A helical minibinder against an aminoglycoside adenylyltransferase

A surface that mixes charged and nonpolar side chains poses a double problem: a binder must cover the oily patches while compensating any charges it strips of water. The aminoglycoside-2''-adenylyltransferase from Zooshikellaceae presented such a site, with acidic, basic and aromatic residues spread over loops, strands and a helical flank.

Target sequence: MNSIELLTVVHQYLLAKGIDNWVFGGWAEELYQLREPGWHSDIDLLVRDHCFTYVDNLLESDGTLVDIPEKRFSHKRAFEYHSIRVELFLVDPVTLTTNFFADCHLFKWPVDTFHNTLKFPGLGICSKTALQAYREVHKKIVAKRKLQLMEFENESN

Starting 94-residue minibinder: SELRAIQEAYESDVDDAFDTLVGAGKPISNEKNALIAAVEAEYGGGEQRRRVAKIRKKYGKKRKKVLAKFRARKGELAAKRDRLSAEARERMAQ

Backbone model:
């Protein structure tokens, strides 16, 4: 069951393994009361690092983290922990950027992403500003897909 | 709700499928452009046009295959969402 208790266990487990992480996505929205309490399909976390090298080594060596290689991208890693899907989103610690969609969109996170945050026992949570900024950019990315598909098809000729 | 979570999982999986499409398309375009540039540097006139047309046809076929895989994958994901949503609605009706 994907619950607040499981979220806390996952967050703390990754901290104990040396992976600083901040709750993001649907759980963060619920904790900020931006959506009603409800069912969550996965756990989304931001990881502040230059690359996923350390995470990748951990996924190879730690049997409690069951890798999901189909979700391996430059900006994302995914695994199961106790049968719950966890997704990690990479944020560069110097530039505060993520390269989405095979480097098609360089997203700049708000400067307060990691320190103007909700205080909640046992959890690190990204800022409310970061949640809102990501929702705005994701809408733009989705809206551009029709044009990108047309351009992809035109280049096929 | 469970229905919202099913829809959000679908949207996340489509994001990943699109990312795969874009990632596959970049090297195809780069290879095409590099070969065209080489032809344009070495040949002129009709020979240049013939060679460029052949390259464009080959790489257009490669891109069409990748696009077809994305569309098929998106269709599979939509069907999965619809099935899971129908099952969830049946449980709610009990």
């Amino acid at each position: 069951m994907n619950s607040i208790e499981l979220l806390t266990v996952v967050h703390q487990y990754l901290l104990a393994k040396g992976i600083d992480n901040w709750v993001f996505g649907g759980w963060a929205e619920e904790l900020y009361q931006l959506r009603e309490p409800g069912w969550h399909s996965d756990i989304d976390l931001l990881v502040r690092d230059h690359c996923f090298t350390y995470v990748d080594n951990l996924l190879e060596s730690d049997g409690t983290l069951v890798d999901i290689p189909e979700k391996r991208f430059s900006h994302k890693r995914a695994f199961e922990y106790h049968s719950i899907r966890v997704e990690l989103f990479l944020v560069d610690p110097v530039t505060l950027t993520t390269n989405f969609f095979a480097d098609c969109h360089l997203f700049k996170w708000p400067v307060d992403t990691f320190h103007n945050t909700l205080k909640f026992p046992g959890l690190g949570i990204c800022s409310k500003t970061a949640l809102q900024a990501y929702r705005e950019v994701h809408k733009k990315i989705v809206a551009k897909r029709k044009l990108q598909l047309m351009e992809f098809e035109n280049e096929s000729n | 709700s469970e229905l919202r979570a099913i829809q959000e999982a679908y949207e996340s999986d489509v994001d990943d499928a699109f990312d795969t499409l874009v990632g596959a398309g970049k090297p195809i375009s780069n290879e095409k452009n590099a070969l065209i540039a080489a032809v344009e540097a070495e040949y002129g006139g009709g020979e240049q046009r013939r060679r460029v047309a052949k390259i464009r046809k080959k790489y257009g076929k490669k891109r069409k295959k990748v696009l077809a895989k994305f569309r098929a994958r998106k269709g599979e994901l939509a069907a999965k969402r619809d099935r899971l949503s129908a099952e969830a609605r049946e449980r709610m009706a009990q």

All structures and outcomes here were computational predictions, untested by experiment. Each mutant was built on and compared with the working design, the best so far. Substituted residues belong to the binder, and their contact partners to the target.

The first mutant was D16→N + F18→V, both in helix 1. D16 had formed salt bridges with K71 and K76, touching F73 and lying near the like-charged E87; F18 had rested against R145, Q148 and L149. Predicted binding was essentially unchanged. N16 hydrogen-bonded to both lysines, perhaps offsetting lost attraction with relief from repulsion, and V18 still reached R145 and L149.

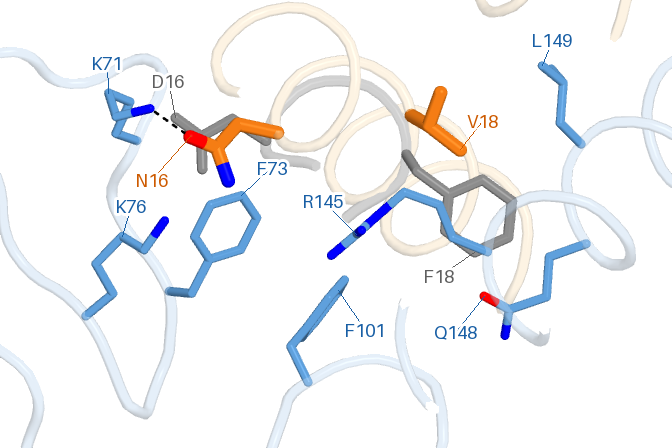
D16→N + F18→V near target K71, K76, R145 and L149, with old side chains gray, new ones orange and target residues blue. Dashes in these pictures mark polar contacts in a single prediction; the text goes by what most predictions agree on, which may be fewer bonds.

In A5→G + K64→Q, the helix 1 alanine had touched W39 and the helix 2 lysine S156. The complex was predicted to be about as stable as before. Q64 hydrogen-bonded to N157 and the S156 backbone, while binder I6 met W39, possibly making up for the missing methyl group.

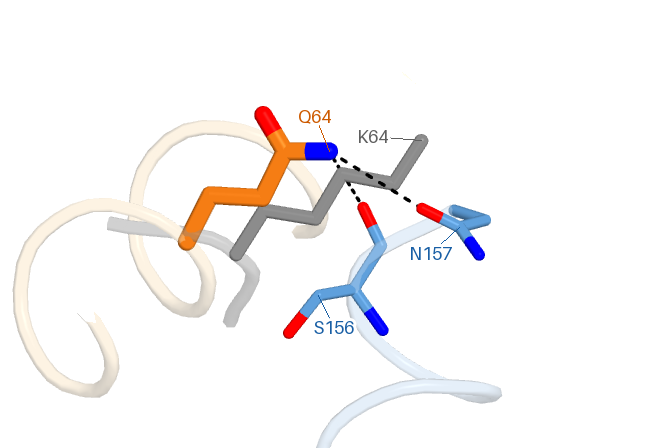
K64→Q beside target S156 and N157.

Next came D15→E + K26→Q in helix 1. D15 had touched F101, hydrogen-bonded to H138 and paired with R145; K26 had bonded to the A102 backbone. Predicted affinity hardly moved. Q26 lost steady contact, but E15 kept both polar partners, suggesting room for a longer acid.

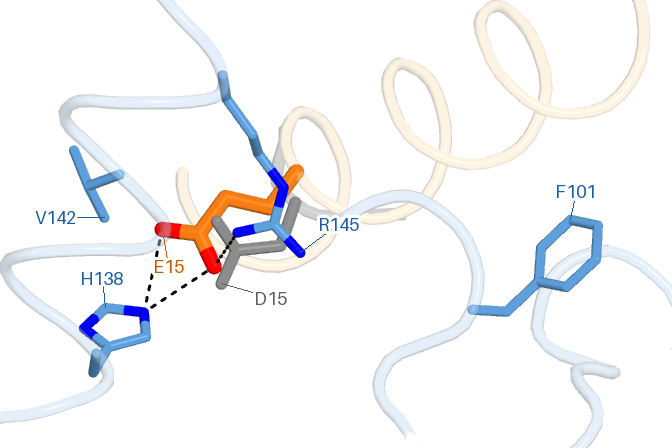
D15→E among target F101, H138 and R145.

D13→G + K61→I replaced an aspartate paired with K71 and R85 and a lysine that grazed S156. This mutant was predicted to bind about equally well. Neither new residue held a steady contact, so those salt bridges appeared dispensable in this setting.

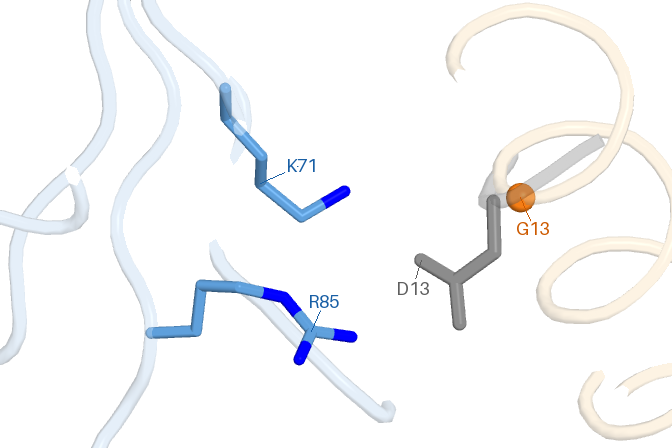
D13→G near target K71 and R85.

R4→W + D16→Y put aromatic rings where an arginine had lain against R35 and an aspartate had bridged K71 and K76. The pair was predicted to destabilize the complex severely. No reliable binding arrangement emerged, leaving no contacts to explain the loss or apportion it.

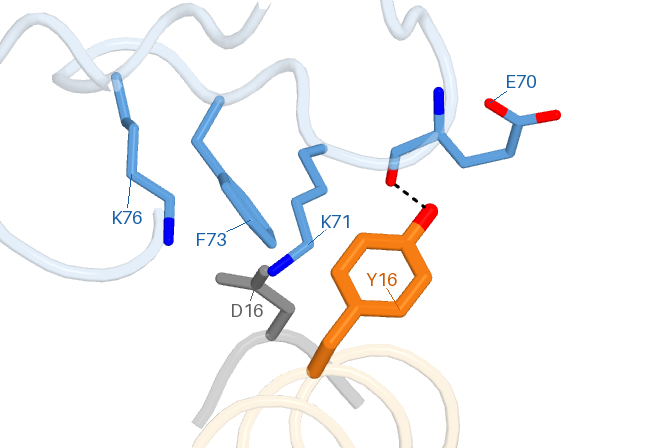
D16→Y with target K71, F73 and K76.

D15→E + R71→Y again lengthened the acid facing H138 and R145, and replaced a helix 2 arginine paired with E153. The mutant was predicted to bind more tightly and became the working design. Y71 hydrogen-bonded to E153, while E15 lay against H138 and R145 with its polar links intact. The earlier neutral result with E15 hinted that tyrosine mattered, although neither substitution was tested alone.

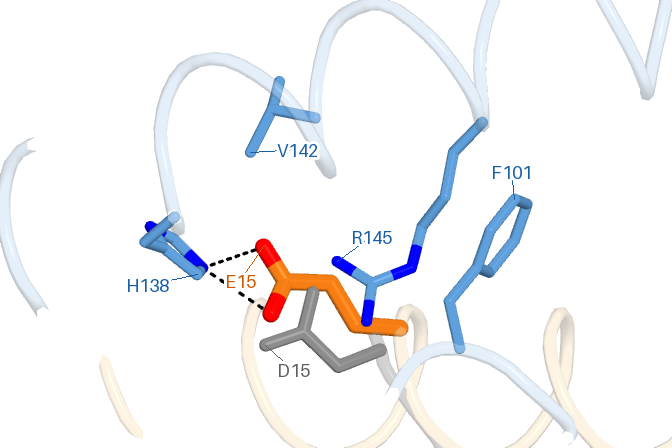
D15→E beside target H138, V142 and R145.

In E2→Q + D19→G, the glutamate had touched W39, and the aspartate had met F73 and F101 while pairing with R145. No clear change in stability was predicted. Q2 stayed on W39 and G19 only brushed its former partners; the contacts did not explain why this cost so little.

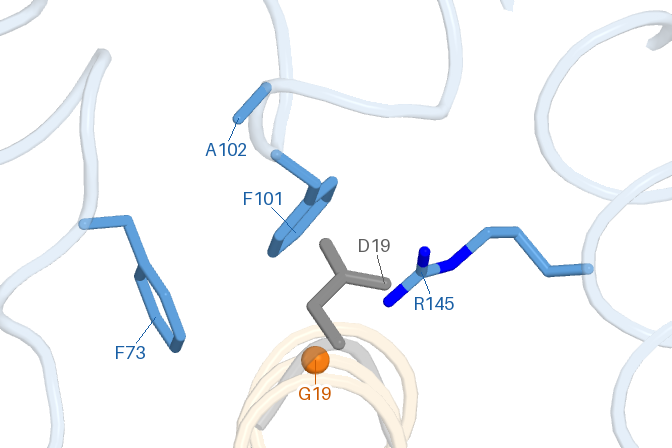
D19→G near target F73, F101 and R145.

D13→N + L67→Y altered the partner of K71 and R85 along with a helix 2 leucine seated on F152 and E153. Weaker binding was predicted. N13 kept only a hydrogen bond to K71, Y67 touched only F152, and binder K64 left S156. Since removing the charge at position 13 had been tolerated before, a poorly fitting ring was a plausible but unproven cause.

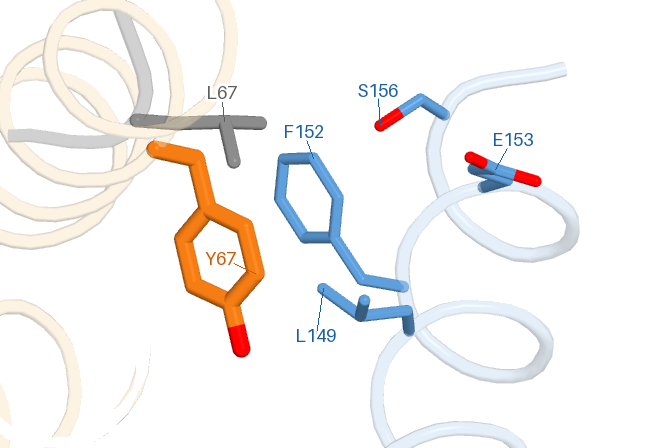
L67→Y beside target F152, E153 and S156.

S12→N + G23→L enlarged two helix 1 residues that had scarcely reached K71 and A102, respectively. Together they were predicted to stabilize the complex, and both were carried forward. N12 hydrogen-bonded to E87, and L23 covered F73 and A102. An amide donor suits a carboxylate and leucine suits a nonpolar patch, so either or both could have helped.

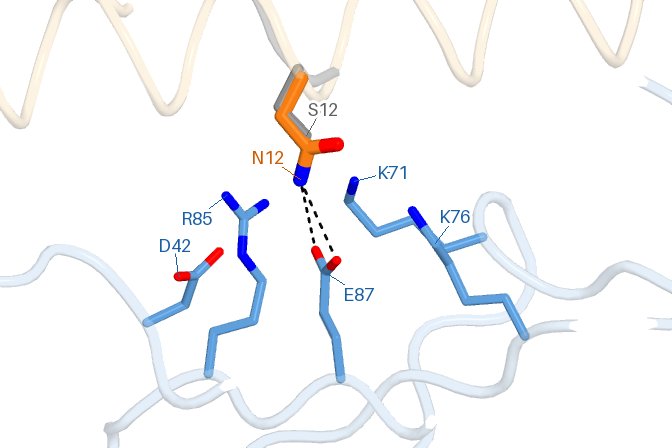
S12→N among target D42, K71 and E87.

S1→L + D13→A changed the terminal serine, which skimmed W39, and the aspartate bridging K71 and R85. The mutant was predicted to bind more weakly. Both new residues made only glancing contacts, and binder R4 approached the like-charged R35. Lost salt bridges may have mattered in this working design, but the earlier tolerance of glycine left the cause uncertain.

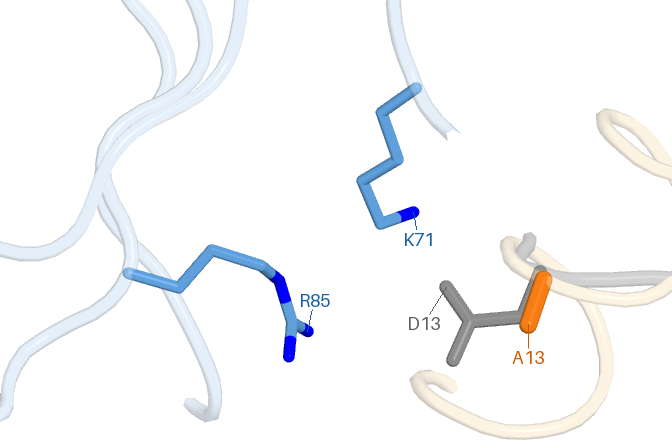
D13→A near target K71 and R85.

F18→Y + R63→M faced the target's helical flank. F18 had touched F101, R145, Q148 and L149; R63, in helix 2, had lain along F152 and S156 and paired with E155. Much tighter binding was predicted, and both substitutions joined the working design. Y18 rested on R145 and L149, M63 on F152 and S156, and binder S29 and K32 now engaged E155. Methionine may have suited the aromatic face of F152 while other residues satisfied the acid, but its contribution could not be separated from tyrosine's.

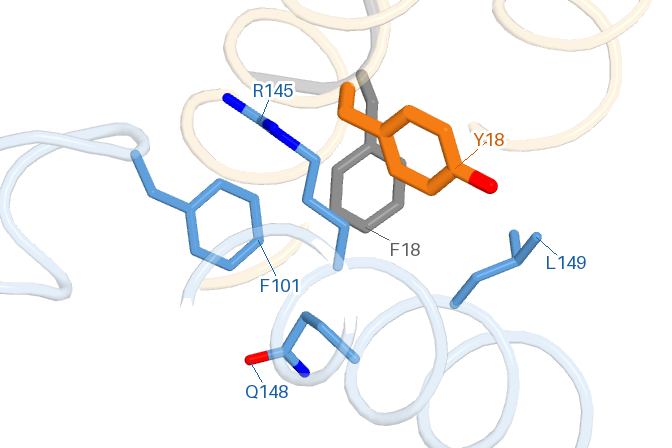
F18→Y with target F101, R145, Q148 and L149.

E15→Y + D16→W replaced adjacent acids, one linked to H138 and R145, the other to K71 and K76. This combination was predicted to destabilize the complex. Y15 lay on H138, I141 and V142, while W16 spread across K71, F73, K76 and A78 and hydrogen-bonded to E87. The added packing apparently failed to repay the cost of placing bulky, neutral rings among charged groups.

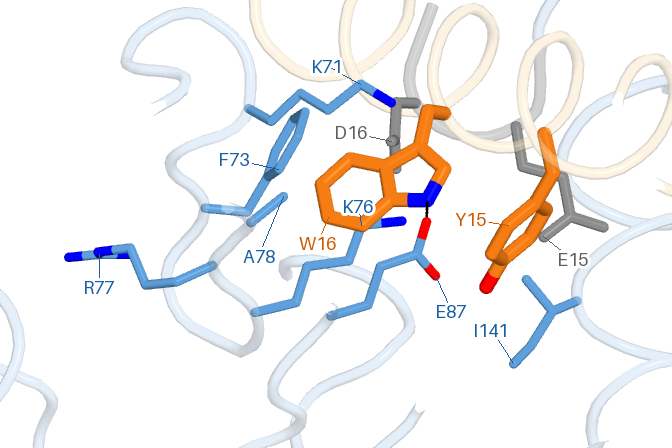
E15→Y + D16→W among target K71, F73, K76, E87 and I141.

Before E2→F + N12→Q, the glutamate had touched W39, and the asparagine had by now bonded to both D42 and E87. Predicted binding stayed level. F2 remained on W39, whereas Q12 lost the hydrogen bonds, suggesting that they were not essential.

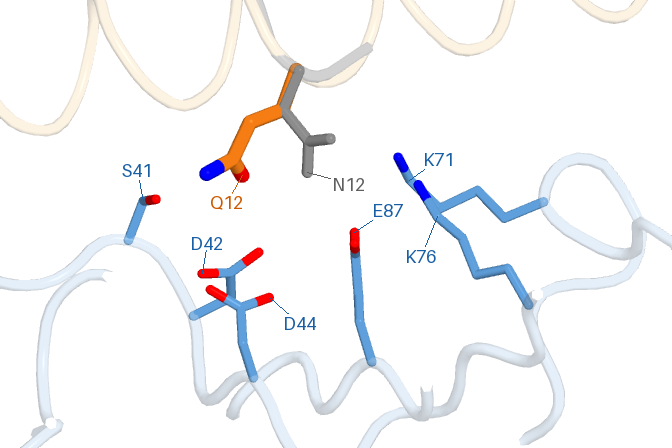
N12→Q near target D42, D44, K71 and E87.

T20→A + L67→Y changed a threonine at the edge of F73 and the leucine on F152 and E153. The mutant was predicted to bind far more weakly. The binder sat differently, with Y67 against H50 and P93 and A20 without a steady partner. A second loss involving Y67 strengthened the inference that tyrosine fitted the original site poorly.

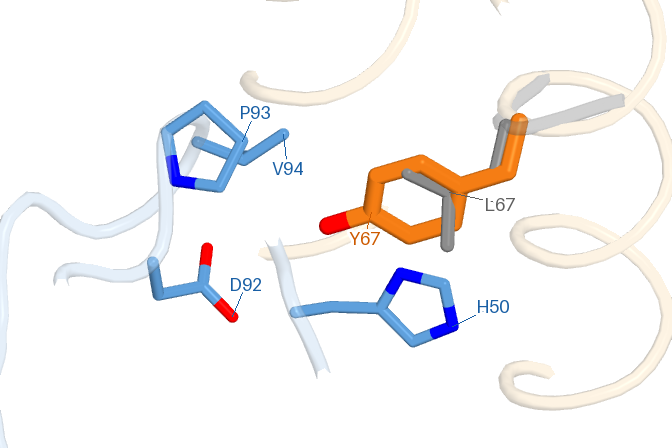
L67→Y near target H50 and P93, with the old binder overlaid on the new pose.

E15→L + K26→E replaced the acid linked to H138 and R145 and a lysine lightly touching C104, Q148 and F152. Predicted stability was about the same, and the working design was retained. E26 stayed peripheral, while L15 settled on H138, I141 and V142, perhaps trading polar bonds for comparable nonpolar contact.

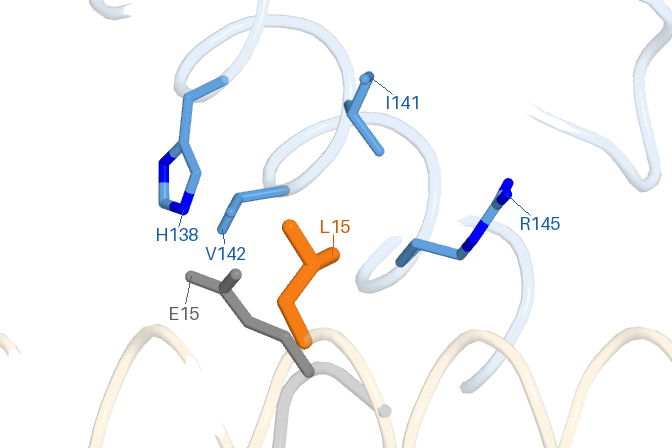
E15→L among target H138, I141, V142 and R145.

The best design overall carried S12→N + D15→E + F18→Y + G23→L + R63→M + R71→Y. It was predicted to bind far more tightly than the start, with a confidently modelled interface.

Final sequence: SELRAIQEAYENDVEDAYDTLVLAGKPISNEKNALIAAVEAEYGGGEQRRRVAKIRKKYGKKMKKVLAKFYARKGELAAKRDRLSAEARERMAQ

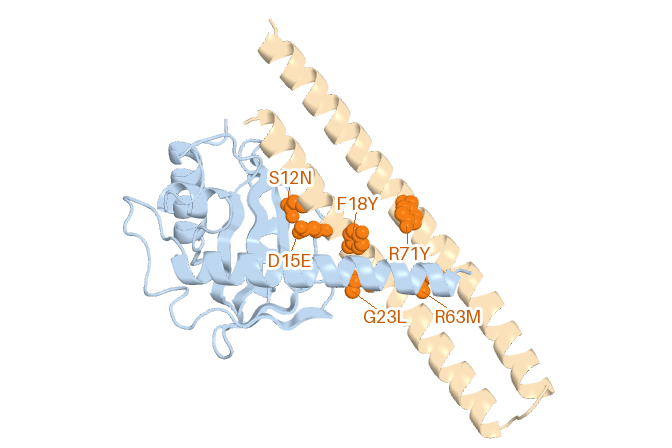
The final complex, with the target pale blue, the binder pale orange and side chains differing from the start as orange spheres.

The predictions favored a binder that covered two nonpolar patches. Binder V22 and L23 supplied aliphatic side chains for target F73, F101 and A102, while binder Y18, L21, M63, L67 and F70 covered target L149 and F152. Polar partners lined the rim, with binder Y71 meeting target E153, and binder S29 and K32 meeting target E155.

Around target K71, K76, R85 and E87, the predictions favored compact polar residues: asparagine at binder position 12, aspartate as the safest choice at 13, and aspartate or asparagine at 16. Position 15 accepted an acid or leucine. The substitutions to avoid, though seen only in pairs, were large aromatics at 16 and tyrosine at 67.